# Editing a minibinder against a Paenibacillus phage tail terminator protein

The starting design was a helical minibinder of 63 residues, lying across the strands and adjoining loops of a phage tail terminator family protein from Paenibacillus.

Target sequence, possibly a single domain of the protein: MEDVKNGIRKYLSSFQTGVKAYDERIEQGFDEPCFFVLLINGSQDREFGRRYMRVDNYDIHYFPDPDNPEKRRECETVADQLYEELEYIQWEGTMYRAVGMKHQIVDDVLHFFIDVNVHLMRPKGPETKMRTLKQEAGIRG

Starting binder: PSLAERLEEIAREAVRRMRKHPPHSEEASIVFGNHMKDFLRLSGGKTSMADKERAVERARAEQ

In silico complex, binder last:
């Protein structure tokens, strides 16, 4: 579900001036403060007919300014803004809803968790899938 | 130790701590993300996130 990840990164890139949003394609160089978007797992269930629902679980990391002595407060401020603003994710005319939002701050890293539900329609022609999404813990999703 | 060896050590430690949590859990993701910061800072951006993921998968296979 690259569209959902693209929508998340697009929002985060416009979220604060000068704060980049990375994913698994992070380049040489690492500029804090920044976001990093990680897909933790995904699932897919058939609903009715050709309809199915995809649920993707994301960990949105925020790495605070390394020179800020108030990193925990910085993370809490970002978390509050994400709760208020991240409920709907838009990419190329499609809107996705984020649900189940929650966060933790561990070792001055904000982890903001969301689930994104996507209702999809299977095309009538052949469709080949079976691929699990990328798995950080080393098993198929 | 070489840079590669240090990066592999970070990956092994990450896997060791991640194993204390269910696979593909939010708890395991917290461990992964916190070690990702150390990984990227140590490498000076010379390695990618995909390289970190491969190092973690290699460490997982070893344990």
């Amino acid at each position: 579900m690259e569209d959902v990840k693209n929508g998340i990164r697009k929002y985060l890139s416009s979220f604060q001036t000068g704060v980049k949003a990375y994913d698994e394609r992070i380049e040489q160089g690492f500029d804090e403060p920044c976001f990093f978007v990680l897909l933790i797992n995904g699932s897919q269930d058939r609903e009715f007919g050709r309809r199915y629902m995809r649920v993707d679980n994301y960990d949105i990391h925020y790495f605070p300014d390394p020179d800020n002595p108030e990193k925990r407060r910085e993370c809490e401020t970002v978390a509050d803004q994400l709760y208020e603003e991240l409920e709907y994710i838009q990419w190329e005319g499609t809107m996705y809803r984020a649900v189940g939002m929650k966060h933790q701050i561990v070792d001055d890293v904000l982890h903001f968790f969301i689930d994104v539900n996507v209702h999809l329609m299977r095309p009538k022609g052949p469709e080949t899938k079976m691929r699990t999404l990328k798995q950080e813990a080393g098993i198929r999703g | 130790p070489s840079l590669a060896e240090r990066l592999e050590e970070i990956a092994r430690e990450a896997v060791r701590r991640m194993r204390k949590h269910p696979p593909h859990s939010e708890e395991a993701s917290i461990v992964f993300g916190n070690h990702m910061k150390d990984f990227l800072r140590l490498s000076g951006g010379k390695t990618s996130m995909a390289d970190k993921e491969r190092a973690v998968e290699r460490a997982r296979a070893e344990q």

Nothing was tested at the bench; all structures and effects on binding are a model's predictions.

The binder's second helix made most of the contacts. Its E26 formed a salt bridge with target K102, S29 hydrogen-bonded to target D59, I30 rested against target V106, H111 and F113, and N34 hydrogen-bonded to target H111 and the V106 backbone. Further along, binder M36, K37 and L40 covered an aromatic patch of target F30, F36 and F63, while binder R41 paired with target E32. On the flanks, binder H24 reached target N41 from a loop, and binder M49 met target E24 and F36 from the third helix.

Each mutant was compared with the parent, meaning the best design up to that point.

## M36→L

M36→L left predicted binding essentially unchanged. In the second helix, methionine had touched both target F36 and F63, whereas the shorter, branched leucine reached only F36. Binder R41 also settled against target E32. A different aliphatic side chain seemed tolerable here, but it offered no advantage and methionine stayed.

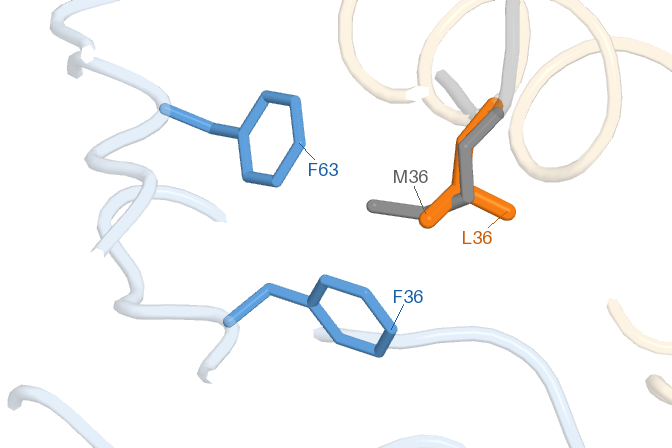
Binder M36→L beside target F36 and F63, with the old side chain in gray, the new one in orange and target residues in blue. In every panel, a dashed line is a polar contact in that particular model; the discussion ignores those that don't recur across predictions.

## F32→K/M49→H

Predicted affinity was about the same with F32→K/M49→H. Binder F32 had leaned on target L38, which the lysine only grazed. Histidine at binder position 49 kept methionine's contact with target E24 but lost F36. A new hydrogen bond from binder E26 to target N57 may have offset the lost nonpolar contact. Neither edit was kept.

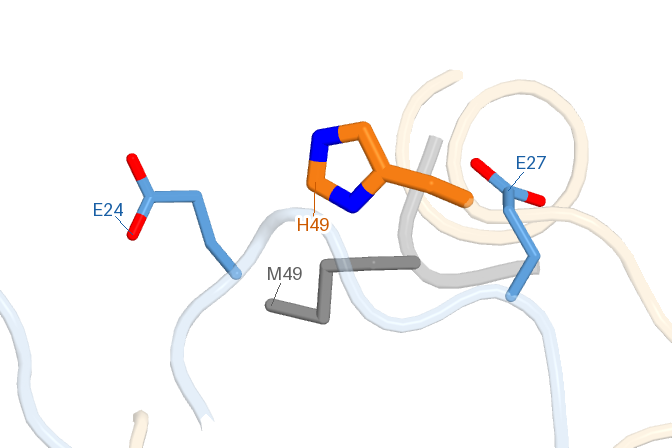
Binder M49→H near target E24 and E27, with the old binder laid onto the new pose.

## E26→G/K46→L

The E26→G/K46→L mutant was a poorer predicted binder and was dropped. It could not be placed reliably on the target. Glycine removed the side chain that had paired with target K102 and lain against F113, and it also tends to loosen helices. Binder K46, in a loop, had no consistent target contact, so position 26 was the likelier cause, although the edits were not separated.

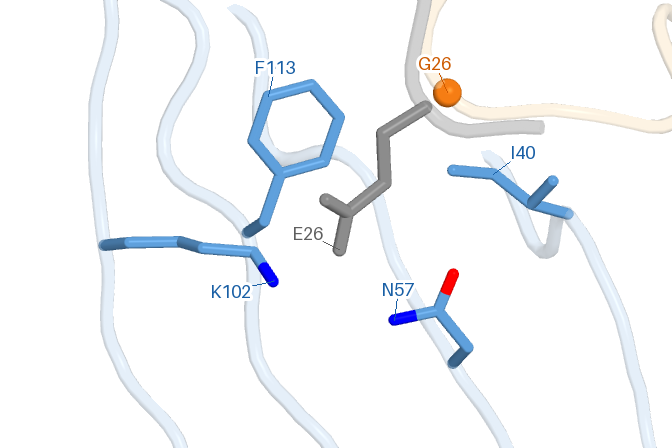
Binder E26→G with target I40, N57, K102 and F113.

## M49→E

Predicted binding improved with M49→E, and this mutant became the parent. Methionine's packing against target E24 and F36 gave way to a hydrogen bond from the glutamate's backbone to target E27, and the binder shifted. Binder F32 now met target F36, binder R41 met target F30, and binder K52 hydrogen-bonded to the backbone of target I26. In exchange, binder H24 lost its backbone hydrogen bond to target N41, and binder M36 left target F63. Since the new carboxylate formed no salt bridge, the benefit may have come from the overall repositioning.

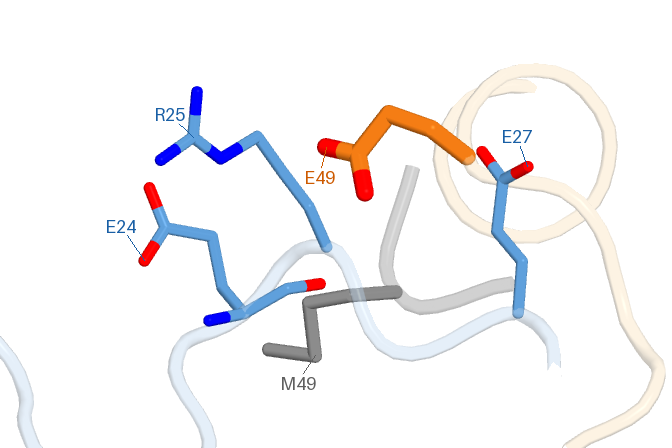
Binder M49→E near target E24, R25 and E27, with the old binder superimposed on the new pose.

## H24→P

H24→P greatly reduced predicted binding. The loop histidine had rested on target N41, and with proline there the complex had no dependable arrangement. Proline restricts the backbone and lacks an amide hydrogen, which may have ill suited the approach to the second helix in this parent. The parent kept its histidine.

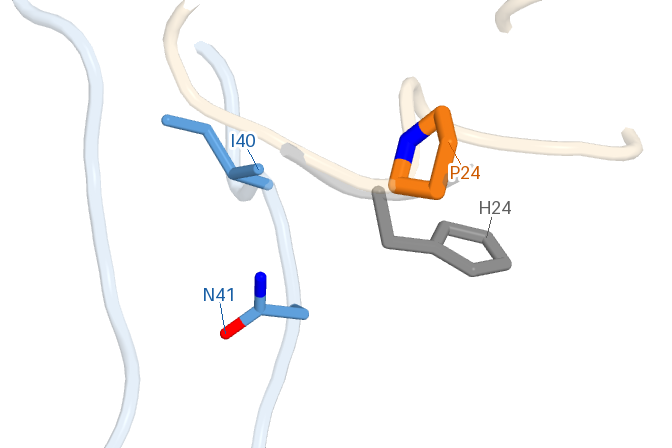
Binder H24→P next to target I40 and N41.

## L40→S/K52→F

With L40→S/K52→F, predicted affinity was much higher, and both edits were carried forward. Binder L40 had touched target I26 and F30, and the smaller serine kept only F30. In the third helix, binder K52 had hydrogen-bonded to the backbones of target E24 and I26, while phenylalanine found no lasting partner.

The binder shifted again, bringing its M36 onto target F30 and its S48 against target E27 and Q28. It gave up the contacts of its F32 with target F36 and its R41 with target F30, along with a backbone hydrogen bond between its G45 and target Q28. Both edited positions lost contacts, so the gain plausibly came from a better seating against the target loop. Neither edit could be credited alone.

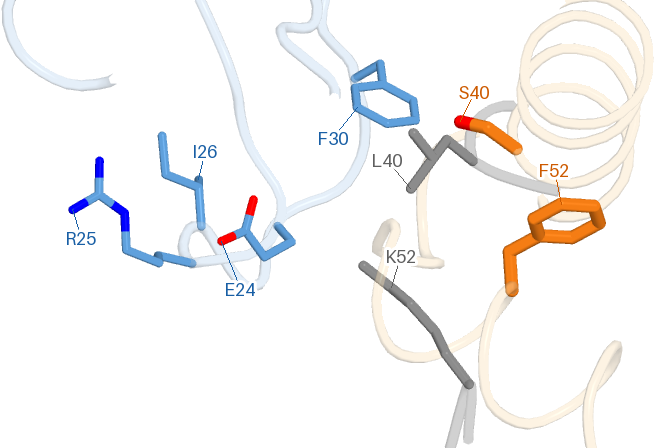
Binder L40→S/K52→F with target E24, R25, I26 and F30.

## H24→P/E53→R

H24→P/E53→R gave a better predicted binder, which became the parent. Proline lay against target I40 as well as N41, where histidine had touched only N41. In the third helix, binder E53 had made no stable contact, and arginine just brushed target E24. Replacing a negative charge with a positive one near that acidic loop may have helped. Proline had been very costly in an earlier parent, so its effect apparently depended on the shifted pose, the accompanying arginine, or both.

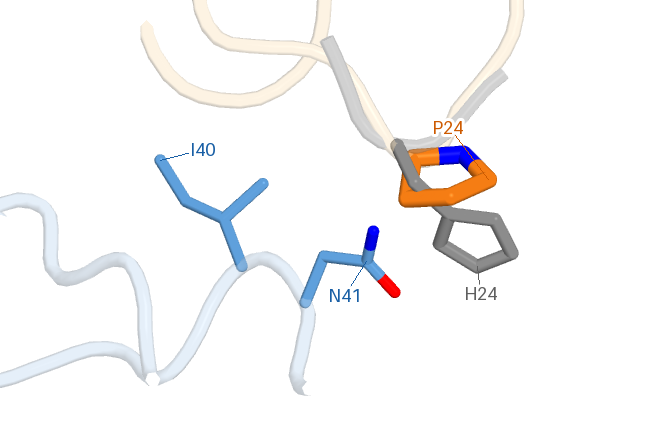
Binder H24→P alongside target I40 and N41.

## E26→I/S29→I

Predicted binding was sharply reduced by E26→I/S29→I, and the parent stood. Binder E26 had supplied the salt bridge to target K102, while binder S29 had touched target I40 and hydrogen-bonded to D59. Isoleucine's side chain can make neither polar interaction, and the mutant's placement was uncertain. This end of the second helix probably needed polar partners for the target's charges, despite the nonpolar residues nearby.

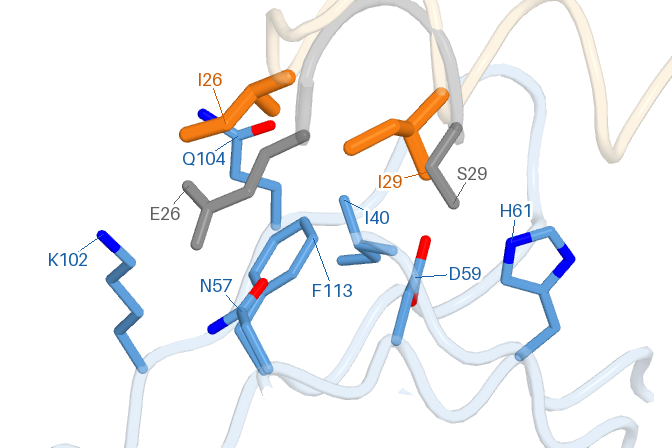
Binder E26→I/S29→I among target I40, N57, D59, H61, K102, Q104 and F113.

## I30→N

The single edit I30→N made predicted affinity far lower and was discarded. Isoleucine had fitted against target V106, H111 and F113, and no trustworthy pose emerged with asparagine. The two side chains are similar in size, but an amide is costly to bury without hydrogen-bond partners, which suggested that this part of the sheet required a hydrophobic residue.

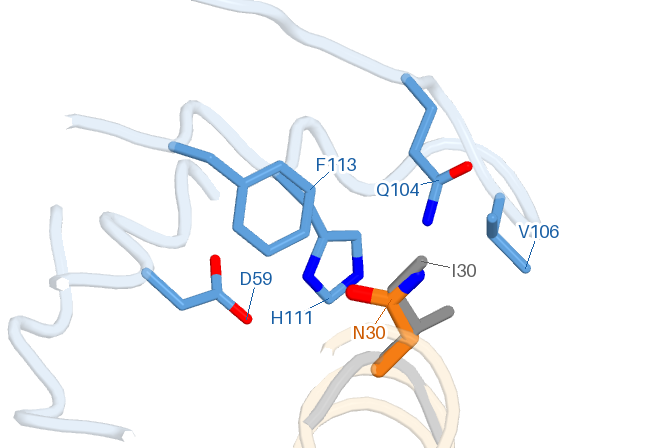
Binder I30→N with target D59, Q104, V106, H111 and F113.

## S40→L/E49→V

S40→L/E49→V lowered predicted affinity and was not adopted. Leucine touched target F30, as serine had. Binder E49 by now lay against target E24 and F36, and valine added Y22 and F30 to these. Binder F32 gained target F36 and L38, and the backbone of binder S29 hydrogen-bonded to target H61. However, binder R41 no longer packed against target E32, nor binder S48 against target Q28. The broader nonpolar contact apparently did not repay what was lost along the loop.

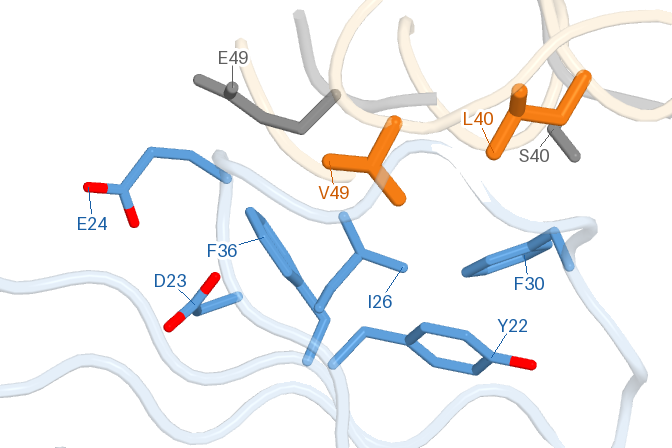
Binder S40→L/E49→V beside target Y22, D23, E24, I26, F30 and F36.

## M36→Y

M36→Y produced a poorer predicted binder, so methionine remained. It had spanned target F30, F36 and F63, whereas tyrosine missed F63, and binder R41 lost its packing against target E32. A rigid ring may have followed this aromatic patch less well than a flexible chain. Leucine had also missed F63 in the starting design without evident cost, so that contact alone might not explain the result.

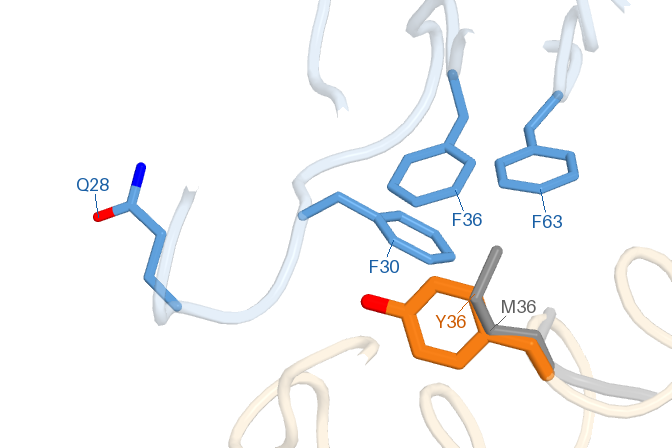
Binder M36→Y with target Q28, F30, F36 and F63.

## E26→W/G45→T

Predicted affinity was much lower for E26→W/G45→T, which was set aside. Tryptophan kept the contact with target F113 and added Q104, but forfeited the salt bridge to K102. In the binder loop, G45 had skimmed target G29 and F30, while threonine held no regular contact. The missing charge fitted the other losses involving position 26, though threonine could also have strained a turn suited to glycine.

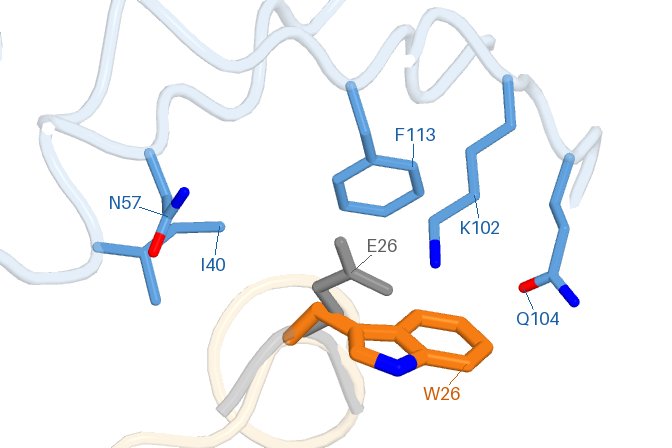
Binder E26→W near target I40, N57, K102, Q104 and F113.

## S29→F/E49→V

The S29→F/E49→V mutant was a far poorer predicted binder and was not retained. Phenylalanine lay on target L38 and I40, abandoning serine's hydrogen bond to D59. Valine touched target E24 and F36, as glutamate had. Binder P24 came away from target I40 and N41, and binder R41 stopped packing against target E32. New contacts from binder F32 to target L38, and between the backbones of binder G45 and target G29, did not compensate. The bulky ring may have pried up the neighboring loop, although valine's share was unresolved.

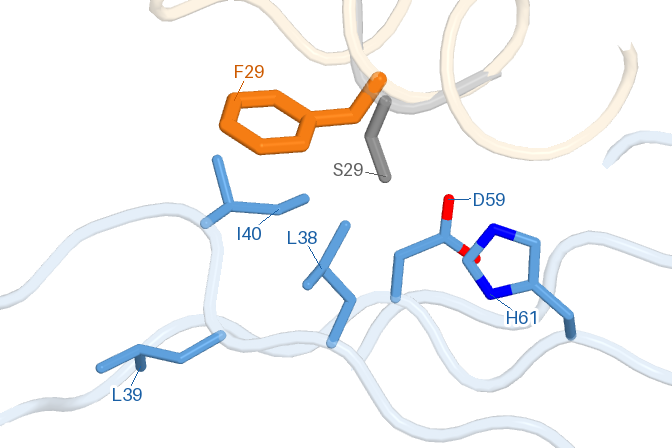
Binder S29→F with target L38, L39, I40, D59 and H61.

## S40→L/R53→E

Restoring two starting residues through S40→L/R53→E strongly reduced predicted binding, and the parent was kept. Local contacts hardly changed: binder position 40 still met target F30, and position 53 still only skirted target E24. Binder S48 again lost target Q28. Leucine may have disturbed the fit along that loop, while glutamate may have been repelled by its acidic residues.

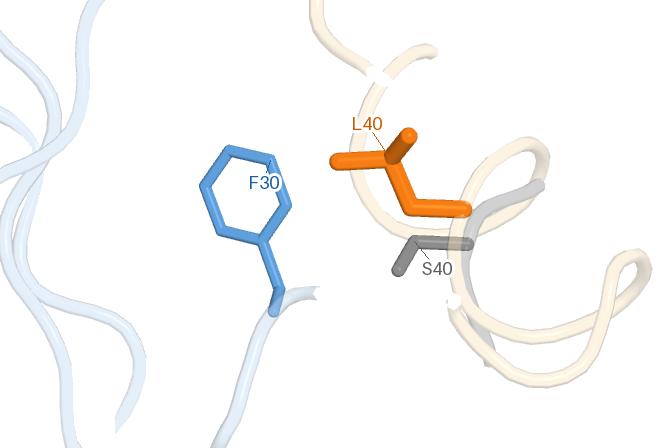
Binder S40→L beside target F30.

## S29→K/I30→H

S29→K/I30→H gave far lower predicted affinity and was rejected. Serine had hydrogen-bonded to target D59, and isoleucine had covered target V106, H111 and F113; the mutant could not be positioned with any certainty. Lysine could in principle pair with D59 but may have been too long for the space, while histidine, like asparagine before it, brought polarity to a largely nonpolar contact. Either edit could have been responsible.

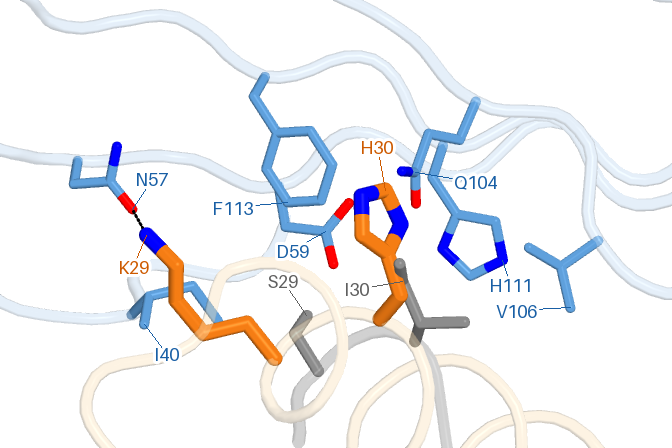
Binder S29→K/I30→H among target I40, N57, D59, Q104, V106, H111 and F113.

## S40→A

Predicted binding was reduced with S40→A, so serine stayed. Alanine still touched target F30, but binder S48 parted from target Q28, as in both mutants that restored leucine. Small size alone thus seemed insufficient. The serine hydroxyl may have supported the local geometry, although it showed no hydrogen bond to the target.

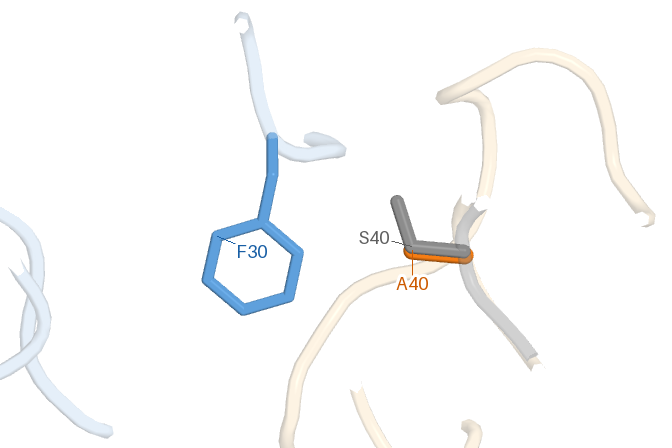
Binder S40→A beside target F30.

## E49→Q

E49→Q yielded a poorer predicted binder, and glutamate was retained. Both side chains lay against target E24 and F36, so the contacts did not explain the difference. Their similar shapes suggested a role for the charge, even without a salt bridge to the target.

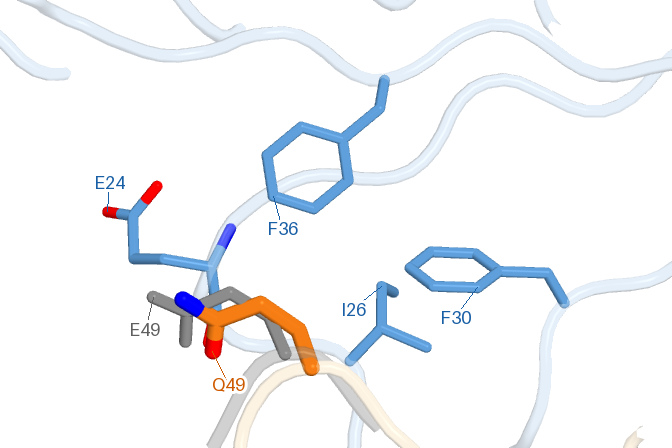
Binder E49→Q with target E24, I26, F30 and F36.

## H24→P/L40→S/M49→E/K52→F/E53→R together

The best design overall carried H24→P/L40→S/M49→E/K52→F/E53→R. It was a far better predicted binder than the starting design, and its interface was modelled with confidence.

Final binder: PSLAERLEEIAREAVRRMRKHPPPSEEASIVFGNHMKDFSRLSGGKTSEADFRRAVERARAEQ

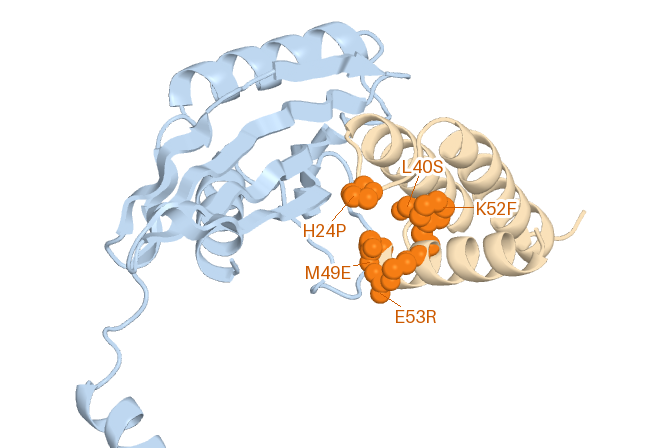
The whole final complex, with the target in pale blue, the binder in pale orange and the side chains that differ from the start as orange spheres.

Against the target's strands, the predictions favored a binder with glutamate at 26 for target K102, a small hydrogen-bonding serine at 29 for target D59, and hydrophobic isoleucine at 30 for target V106, H111 and F113. Every mutant that altered these positions reduced predicted binding, though only position 30 was edited alone. Binder N34, K37 and R41 also carried the interface but were never varied.

Over the target's aromatic patch and acidic loop, the predictions preferred an aliphatic side chain at binder position 36, serine at 40 and glutamate at 49. Binder P24, F52 and R53 were favored only in combination with other edits, and the proline was harmful alone in an earlier parent. The predictions argued against removing the charge at binder position 26, adding bulk at 29, placing a polar residue at 30 or tyrosine at 36, and exchanging the polar residues at 40 and 49 for more nonpolar contact.